Nanobody mutations against a MerR family regulator

The target is a bacterial MerR family transcriptional regulator: MMKELMQGELLDEDVLMSINDLSHLCHIEPHFIIELVEYGVLEPRVDQREELFFSGENIGRIQTILRLTQDLEVNLSGAAVIVELLEELDKLRSKIHCLERHFNSK

The starting nanobody, numbered sequentially along its chain: QVQLVESGGGLVQAEGSLRLSCLVSGDNESFLITGWYRQAPGKQREFVARIINRRKTQYADSVRGRFTISKDNSKKTLYLQMGSLQPEDTAVYYCRLLGPSIYWGQGTQVTVSS

Predicted starting complex, target first:
Amino acid sequence: MMKELMQGELLDEDVLMSINDLSHLCHIEPHFIIELVEYGVLEPRVDQREELFFSGENIGRIQTILRLTQDLEVNLSGAAVIVELLEELDKLRSKIHCLERHFNSK
Amino acid sequence: QVQLVESGGGLVQAEGSLRLSCLVSGDNESFLITGWYRQAPGKQREFVARIINRRKTQYADSVRGRFTISKDNSKKTLYLQMGSLQPEDTAVYYCRLLGPSIYWGQGTQVTVSS
């Protein structure tokens, strides 16, 4: 199911996209993708042909950045920090859920 | 259009140093992933160094510790500082810009004499 999502739904995390693919899918300009890489928000891969690709997990980061910059008018530097913090919170929540299951098993 | 012009090549003695420059000119596209490649006579073009973003760089094993890649966005210039040069470093060196499109420079010759 996730592997079929390039056609208008969320993409599989294993799918690799070019800058142009990502630009079209997320409705953003290629230069904005370049800025996101510079700020470390997006993690590109460089293949054997020295072409730039992005995994599907980057789509969620882009969507969050767009909400912060466009809807909340946060500048790009602030939005990049917020994305990093949100990801850390997600990791911590996952650990809390795991610990809660251990407590409940007793 | 984006154009890449390399400079700083030349003849240098073994154990010497050179600094290559690559001026990026044209429309206001930002650098994204920039790198240096080289091609020795009769060999395939090989990767030397690249900058992924402001904090992440990669080097070929053959140049690690001897070469340093850097860029100056205000001057739109990519640099390769080459130290401890050896005759096997003799090659044409190319800069490359990888963004929405792929750009190559024309190359600059580096010759290391013994």

All structures here are computed, so every effect on binding is a prediction rather than a measurement.

What do N53I and P100I do together? The binder's N53, in CDR2, grazes target V37, E38 and G40, while P100, in CDR3, rests against target P30 and I34. The modelled interface deteriorates. No reliable pose emerges to explain why, and the starting sequence remains the working design.

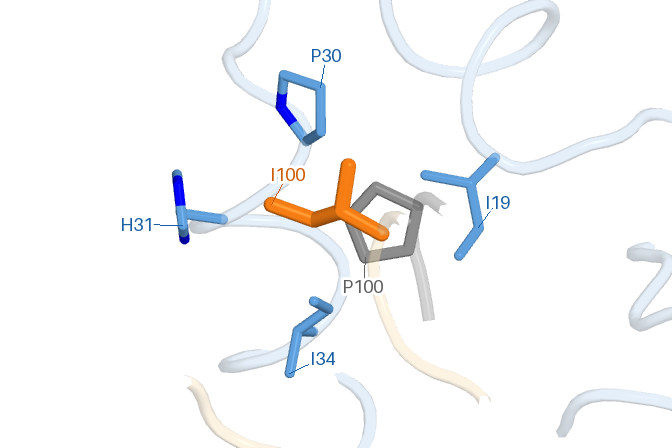
P100I beside target I19, P30, H31 and I34, with the old side chain gray, the new orange and target residues blue. The close-ups each come from a single predicted structure, whose polar contacts are dashed; the text counts only contacts that most of the models share.

What if N53I and P100I come with L98Q, replacing a CDR3 leucine that lies against target V46 and L52? The modelled interface improves, and all three mutations enter the working design. The pose shifts: I100 meets target P30, H31 and I34, Q98 keeps target L52, and binder S30 gains a hydrogen bond to target E38 as binder K71 loses its salt bridge there. Only L98Q separates this variant from the previous one, so it makes the difference in this background, perhaps by letting the binder resettle.

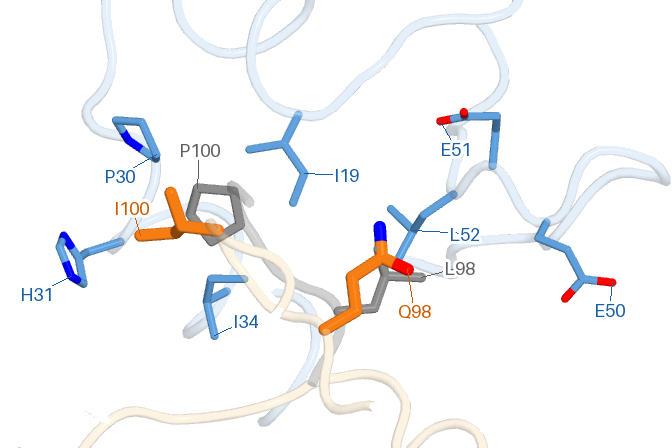
P100I and L98Q with target I19, P30, H31, I34 and L52.

How do L32F, I33F and G99A fare? In CDR1, L32 contacts target I34, V37 and L52, and I33 shares that L52; G99 in CDR3 skims target I19 and I34. The modelled interaction gets much weaker, with no dependable pose. Three enlarged residues may crowd the surface.

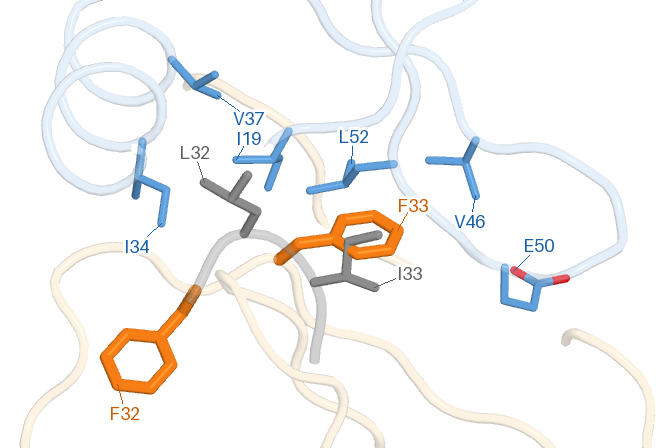
L32F and I33F with target I34, V37, V46 and L52.

What about E29S, I33Y and I102N? Of these binder residues, only I33 has a steady partner, target L52. The modelled interaction gets stronger, and all three are kept. Y33 covers target P44, V46 and L52 and hydrogen-bonds to the P44 backbone, while binder S30 switches to target H31. Tyrosine's broad ring and polar tip plausibly help, though its contribution is not isolated.

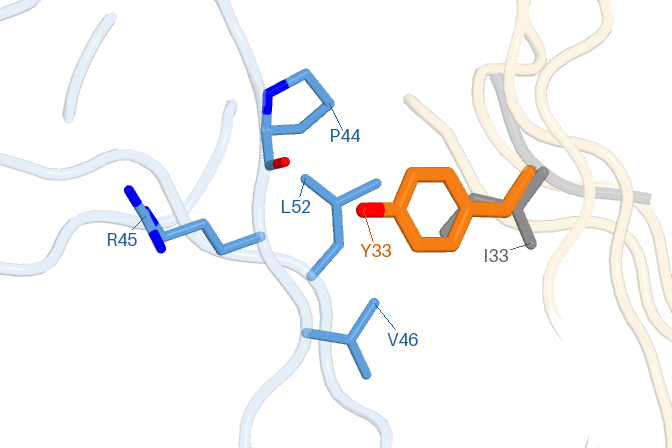
I33Y with target P44, R45, V46 and L52.

Where do Y33F, K56Y and R96Q lead? Y33 holds the patch just described, K56 in CDR2 brushes target E43, and R96 in CDR3 hydrogen-bonds to the target's E50 backbone and pairs with its E51. The modelled interface deteriorates sharply, leaving the placement uncertain. Losing a hydroxyl and two positive charges probably removes polar anchors.

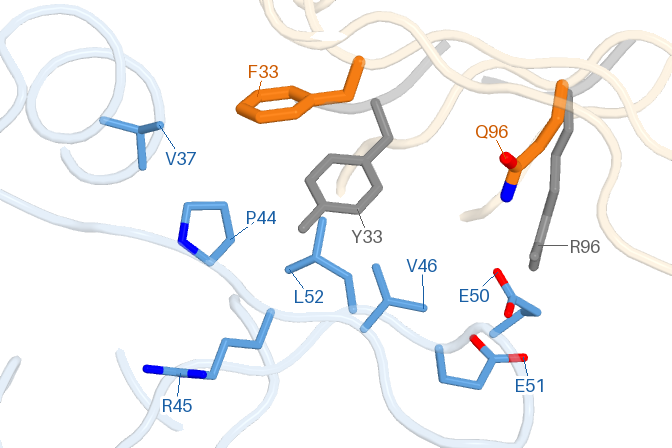
Y33F and R96Q, overlaid on the working design's pose, with target P44, E50 and E51.

Does anything change with I53V and I100V? I53 now leans on target V37 and E38, and I100 on target I19, P30, H31 and I34. The modelled interaction stays about the same, and the working design keeps its isoleucines. V53 retains both partners, V100 only target P30, which suggests that some of this packing is dispensable.

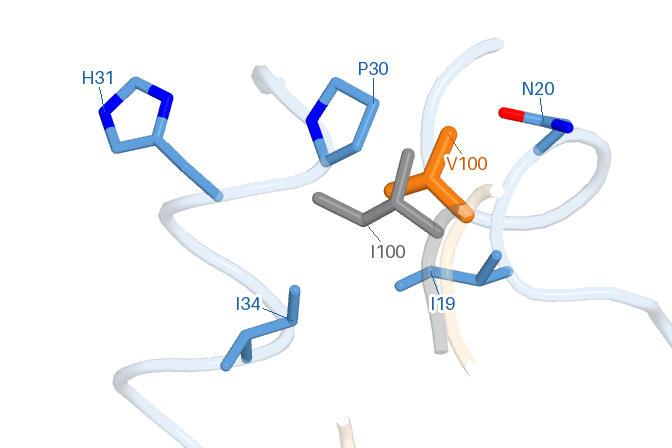
I100V with target I19, P30, H31 and I34.

What follows from S30D, I53L and I100Y? S30 in CDR1 hydrogen-bonds to target H31, and both isoleucines pack as before. The modelled interaction becomes far weaker. D30 loses that bond, L53 keeps the same partners, and Y100 trades target H31 and I34 for packing and a hydrogen bond at N20. Added negative charge near an acidic target, or the bulky ring, could be responsible.

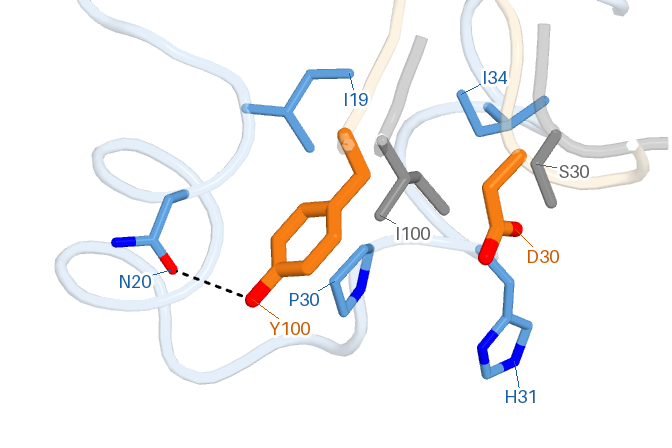
I100Y and S30D with target N20, P30, H31 and I34.

How does the binder respond to L32Q and I53L? L32 sits among target I19, I34, V37, P44, L52 and F54, with I53 against target V37 and E38. The modelled interface deteriorates severely, and no trustworthy pose is found. Polar glutamine in a hydrophobic pocket is the likely cost, although I53L also appears in the preceding variant and may contribute.

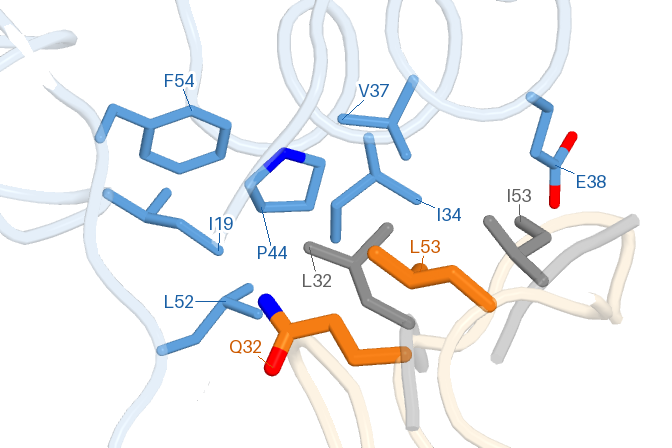
L32Q and I53L with target I34, V37, E38, L52 and F54.

What would you expect from L32M, I53D and G99R? L32 fills that pocket, I53 touches target V37 and E38, and G99 just reaches target I19. The modelled interaction gets much weaker, without a settled pose. Aspartate may repel target E38, and arginine may not fit where glycine does; methionine cannot be judged separately.

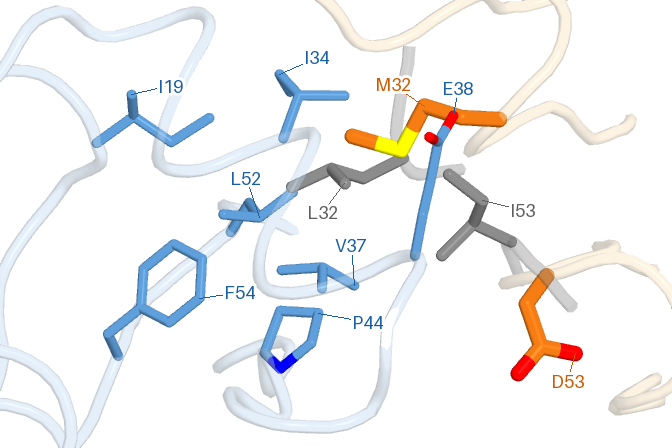
L32M and I53D, overlaid on the working design's pose, with target I34, V37, E38 and L52.

And from I52D with K56R, both in CDR2? Binder I52 has no lasting target contact, and K56 only brushes target E43. The modelled interface improves, and both mutations join the working design. R56 forms a salt bridge with target E43, while D52 still has no steady partner. Arginine's longer reach and broad charged group are the likelier explanation, though D52 could act indirectly.

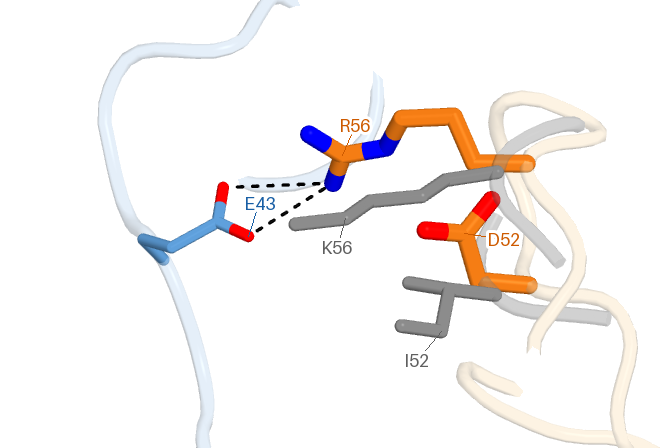
K56R and I52D with target E43.

What happens with L32S, R54K and R56M? L32 occupies its pocket, R54 in CDR2 lies along target E38 and G40, and R56 pairs with target E43. The modelled interface deteriorates greatly, and the binder cannot be placed with confidence. Serine probably leaves the pocket underfilled, and methionine cannot make a salt bridge.

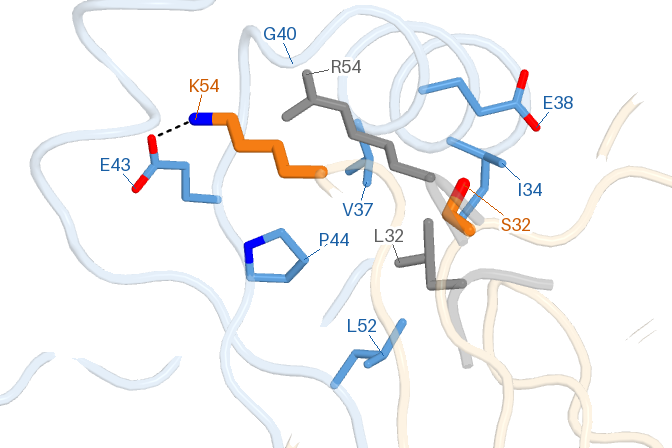
L32S and R54K with target I34, V37, E38, G40 and L52.

How do R96Y, G99R and I100L work out in CDR3? R96 engages target E50 and E51, G99 skims target I19, and I100 covers the patch around target P30. The result is a far weaker modelled interaction with no reliable pose. A lost salt bridge and crowding at binder position 99 are both plausible causes.

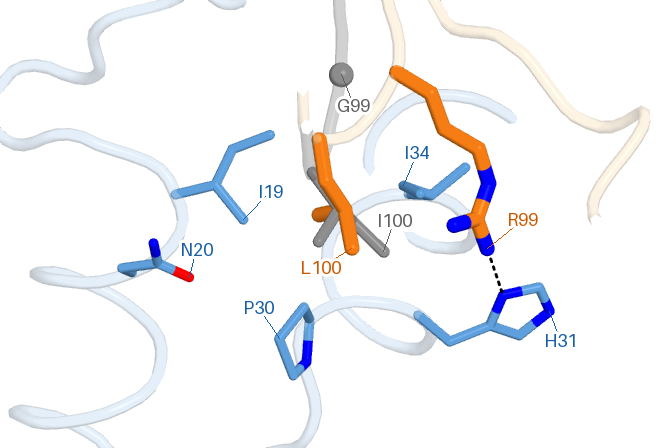
I100L and G99R with target I19, P30, H31 and I34.

What of L32F, G99M and I100F, at three binder positions that all border target I19? The modelled interface deteriorates heavily, and its geometry is unresolved. These larger side chains may compete for the same limited space.

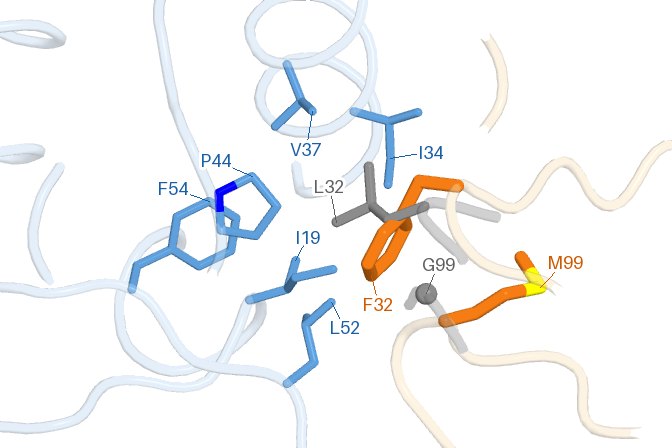
L32F and G99M, overlaid on the working design's pose, with target I19, I34, L52 and F54.

Which way do I53N and N102Y move things? I53 rests on target E38, and N102 in CDR3 grazes target E51. The modelled interaction gets much weaker. Both newcomers make hydrogen bonds, N53 to target E38 and Y102 to the target's L52 backbone, but binder L32 loses target F54 and binder R96 loses its salt bridge. The new bonds apparently cannot repay those losses.

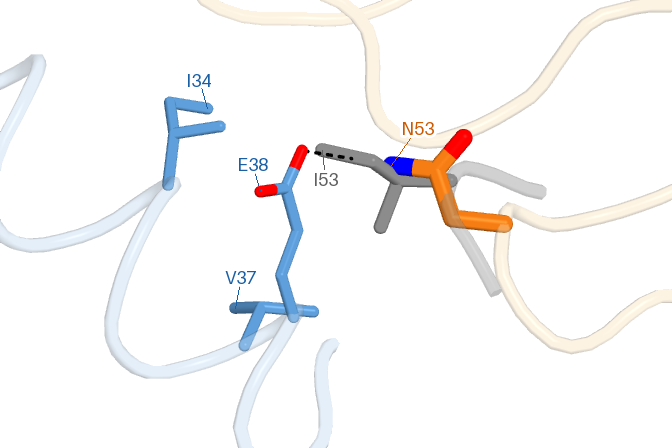
I53N with target I34, V37 and E38.

What do I53R and I100R bring, replacing isoleucines on target E38 and the patch around target P30? The modelled interface deteriorates steeply, with no clear pose. Even near an acidic residue, long charged side chains may be poor substitutes for compact nonpolar packing.

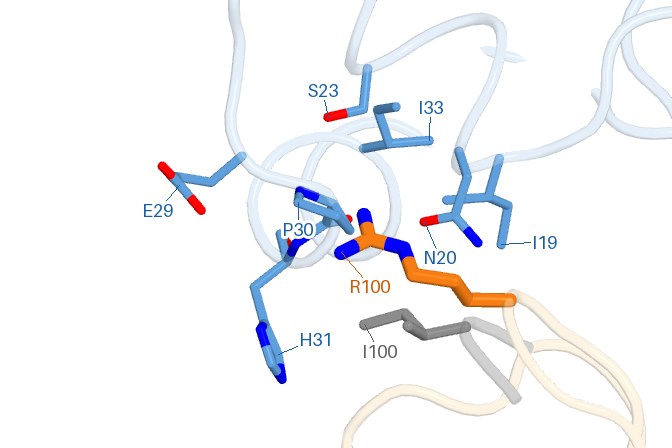
I100R, overlaid on the working design's pose, with target I19, N20, P30 and H31.

How about Y33D, R54N and R96Q? Y33 spans target P44, V46 and L52, R54 contacts target E38 and G40, and R96 holds target E50 and E51. The modelled interaction is far weaker, and the pose is indeterminate. Removing the ring while making the binder more negative probably costs both packing and electrostatic attraction.

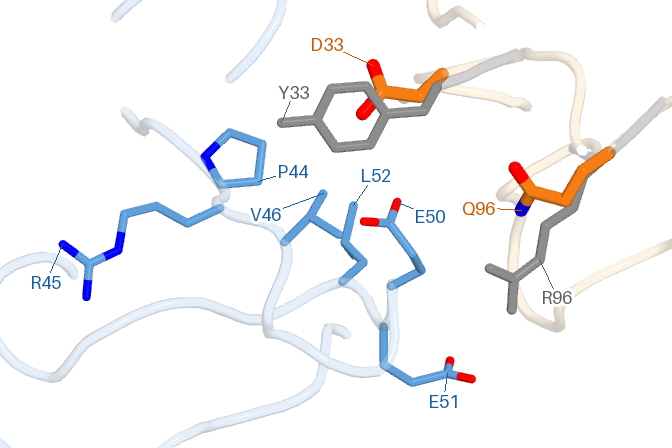
Y33D and R96Q, overlaid on the working design's pose, with target P44, V46, E50 and E51.

What comes of R54Y and R56K, given that R54 touches target E38 and G40 and R56 bridges to target E43? The modelled interaction gets weaker. Y54 hydrogen-bonds to the target's V37 backbone, but K56 finds no steady partner and binder L32 loses target F54. This fits a preference for arginine at 56 without isolating it.

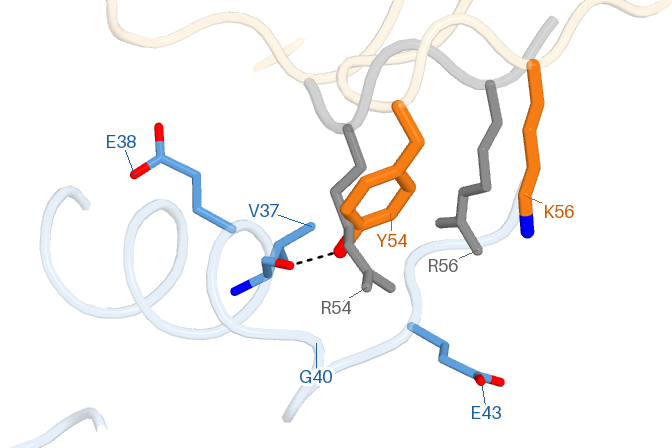
R54Y and R56K with target V37, E38, G40 and E43.

What is the effect of R56G and R96E, where the arginines pair with target E43 and E51, respectively? The modelled interface deteriorates drastically, and no credible pose remains. Neither replacement can keep its salt bridge, and binder E96 would probably repel target E50 and E51.

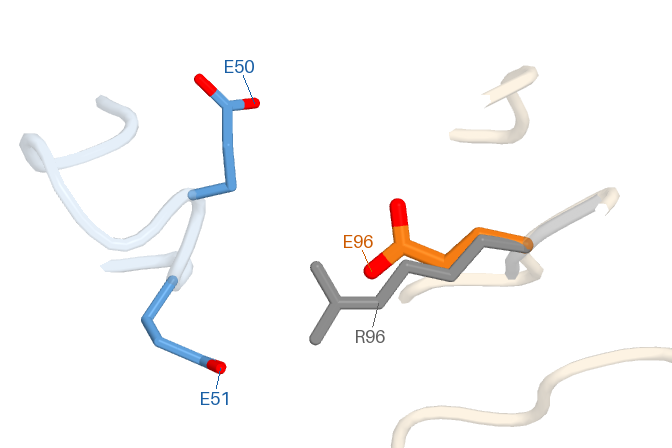
R96E, overlaid on the working design's pose, with target E50 and E51.

The best design overall carries E29S, I33Y, I52D, N53I, K56R, L98Q, P100I and I102N. Its modelled interface is confidently predicted and greatly improved over the start.

Its sequence is: QVQLVESGGGLVQAEGSLRLSCLVSGDNSSFLYTGWYRQAPGKQREFVARIDIRRRTQYADSVRGRFTISKDNSKKTLYLQMGSLQPEDTAVYYCRLQGISNYWGQGTQVTVSS

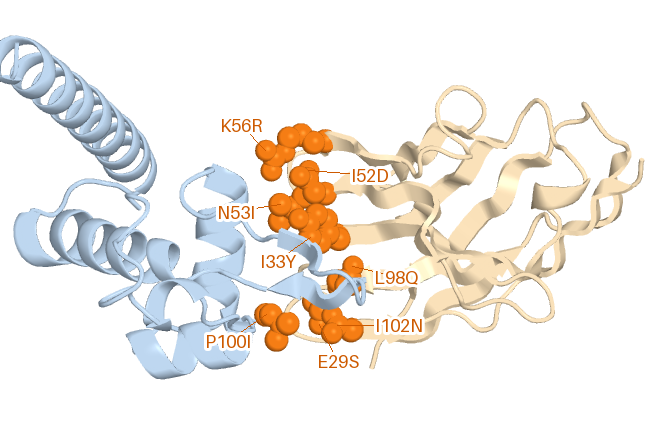
The whole final complex, with the target pale blue, the binder pale orange and side chains that differ from the start as orange spheres.

What, then, does this target want? The predictions favor a snug hydrophobic center: leucine at binder position 32 in the pocket around target I34, V37 and L52, and tyrosine at 33 reaching the target's P44 backbone. They favor compact branched side chains at binder 53 and 100, with valines doing about as well as isoleucines, and glutamine at 98 alongside those isoleucines.

Around that center, they favor arginines facing acids: binder R50, R56 and R96 pair with target E50, E43 and E51, respectively, while the binder's framework Y37 and F47 also contact target E50. Mostly on the evidence of combined mutations, they argue against polar or aromatic residues at binder 32, anything larger than glycine at 99, charges at 53 or 100, rings at 100, and giving up salt bridges or central packing for an extra hydrogen bond.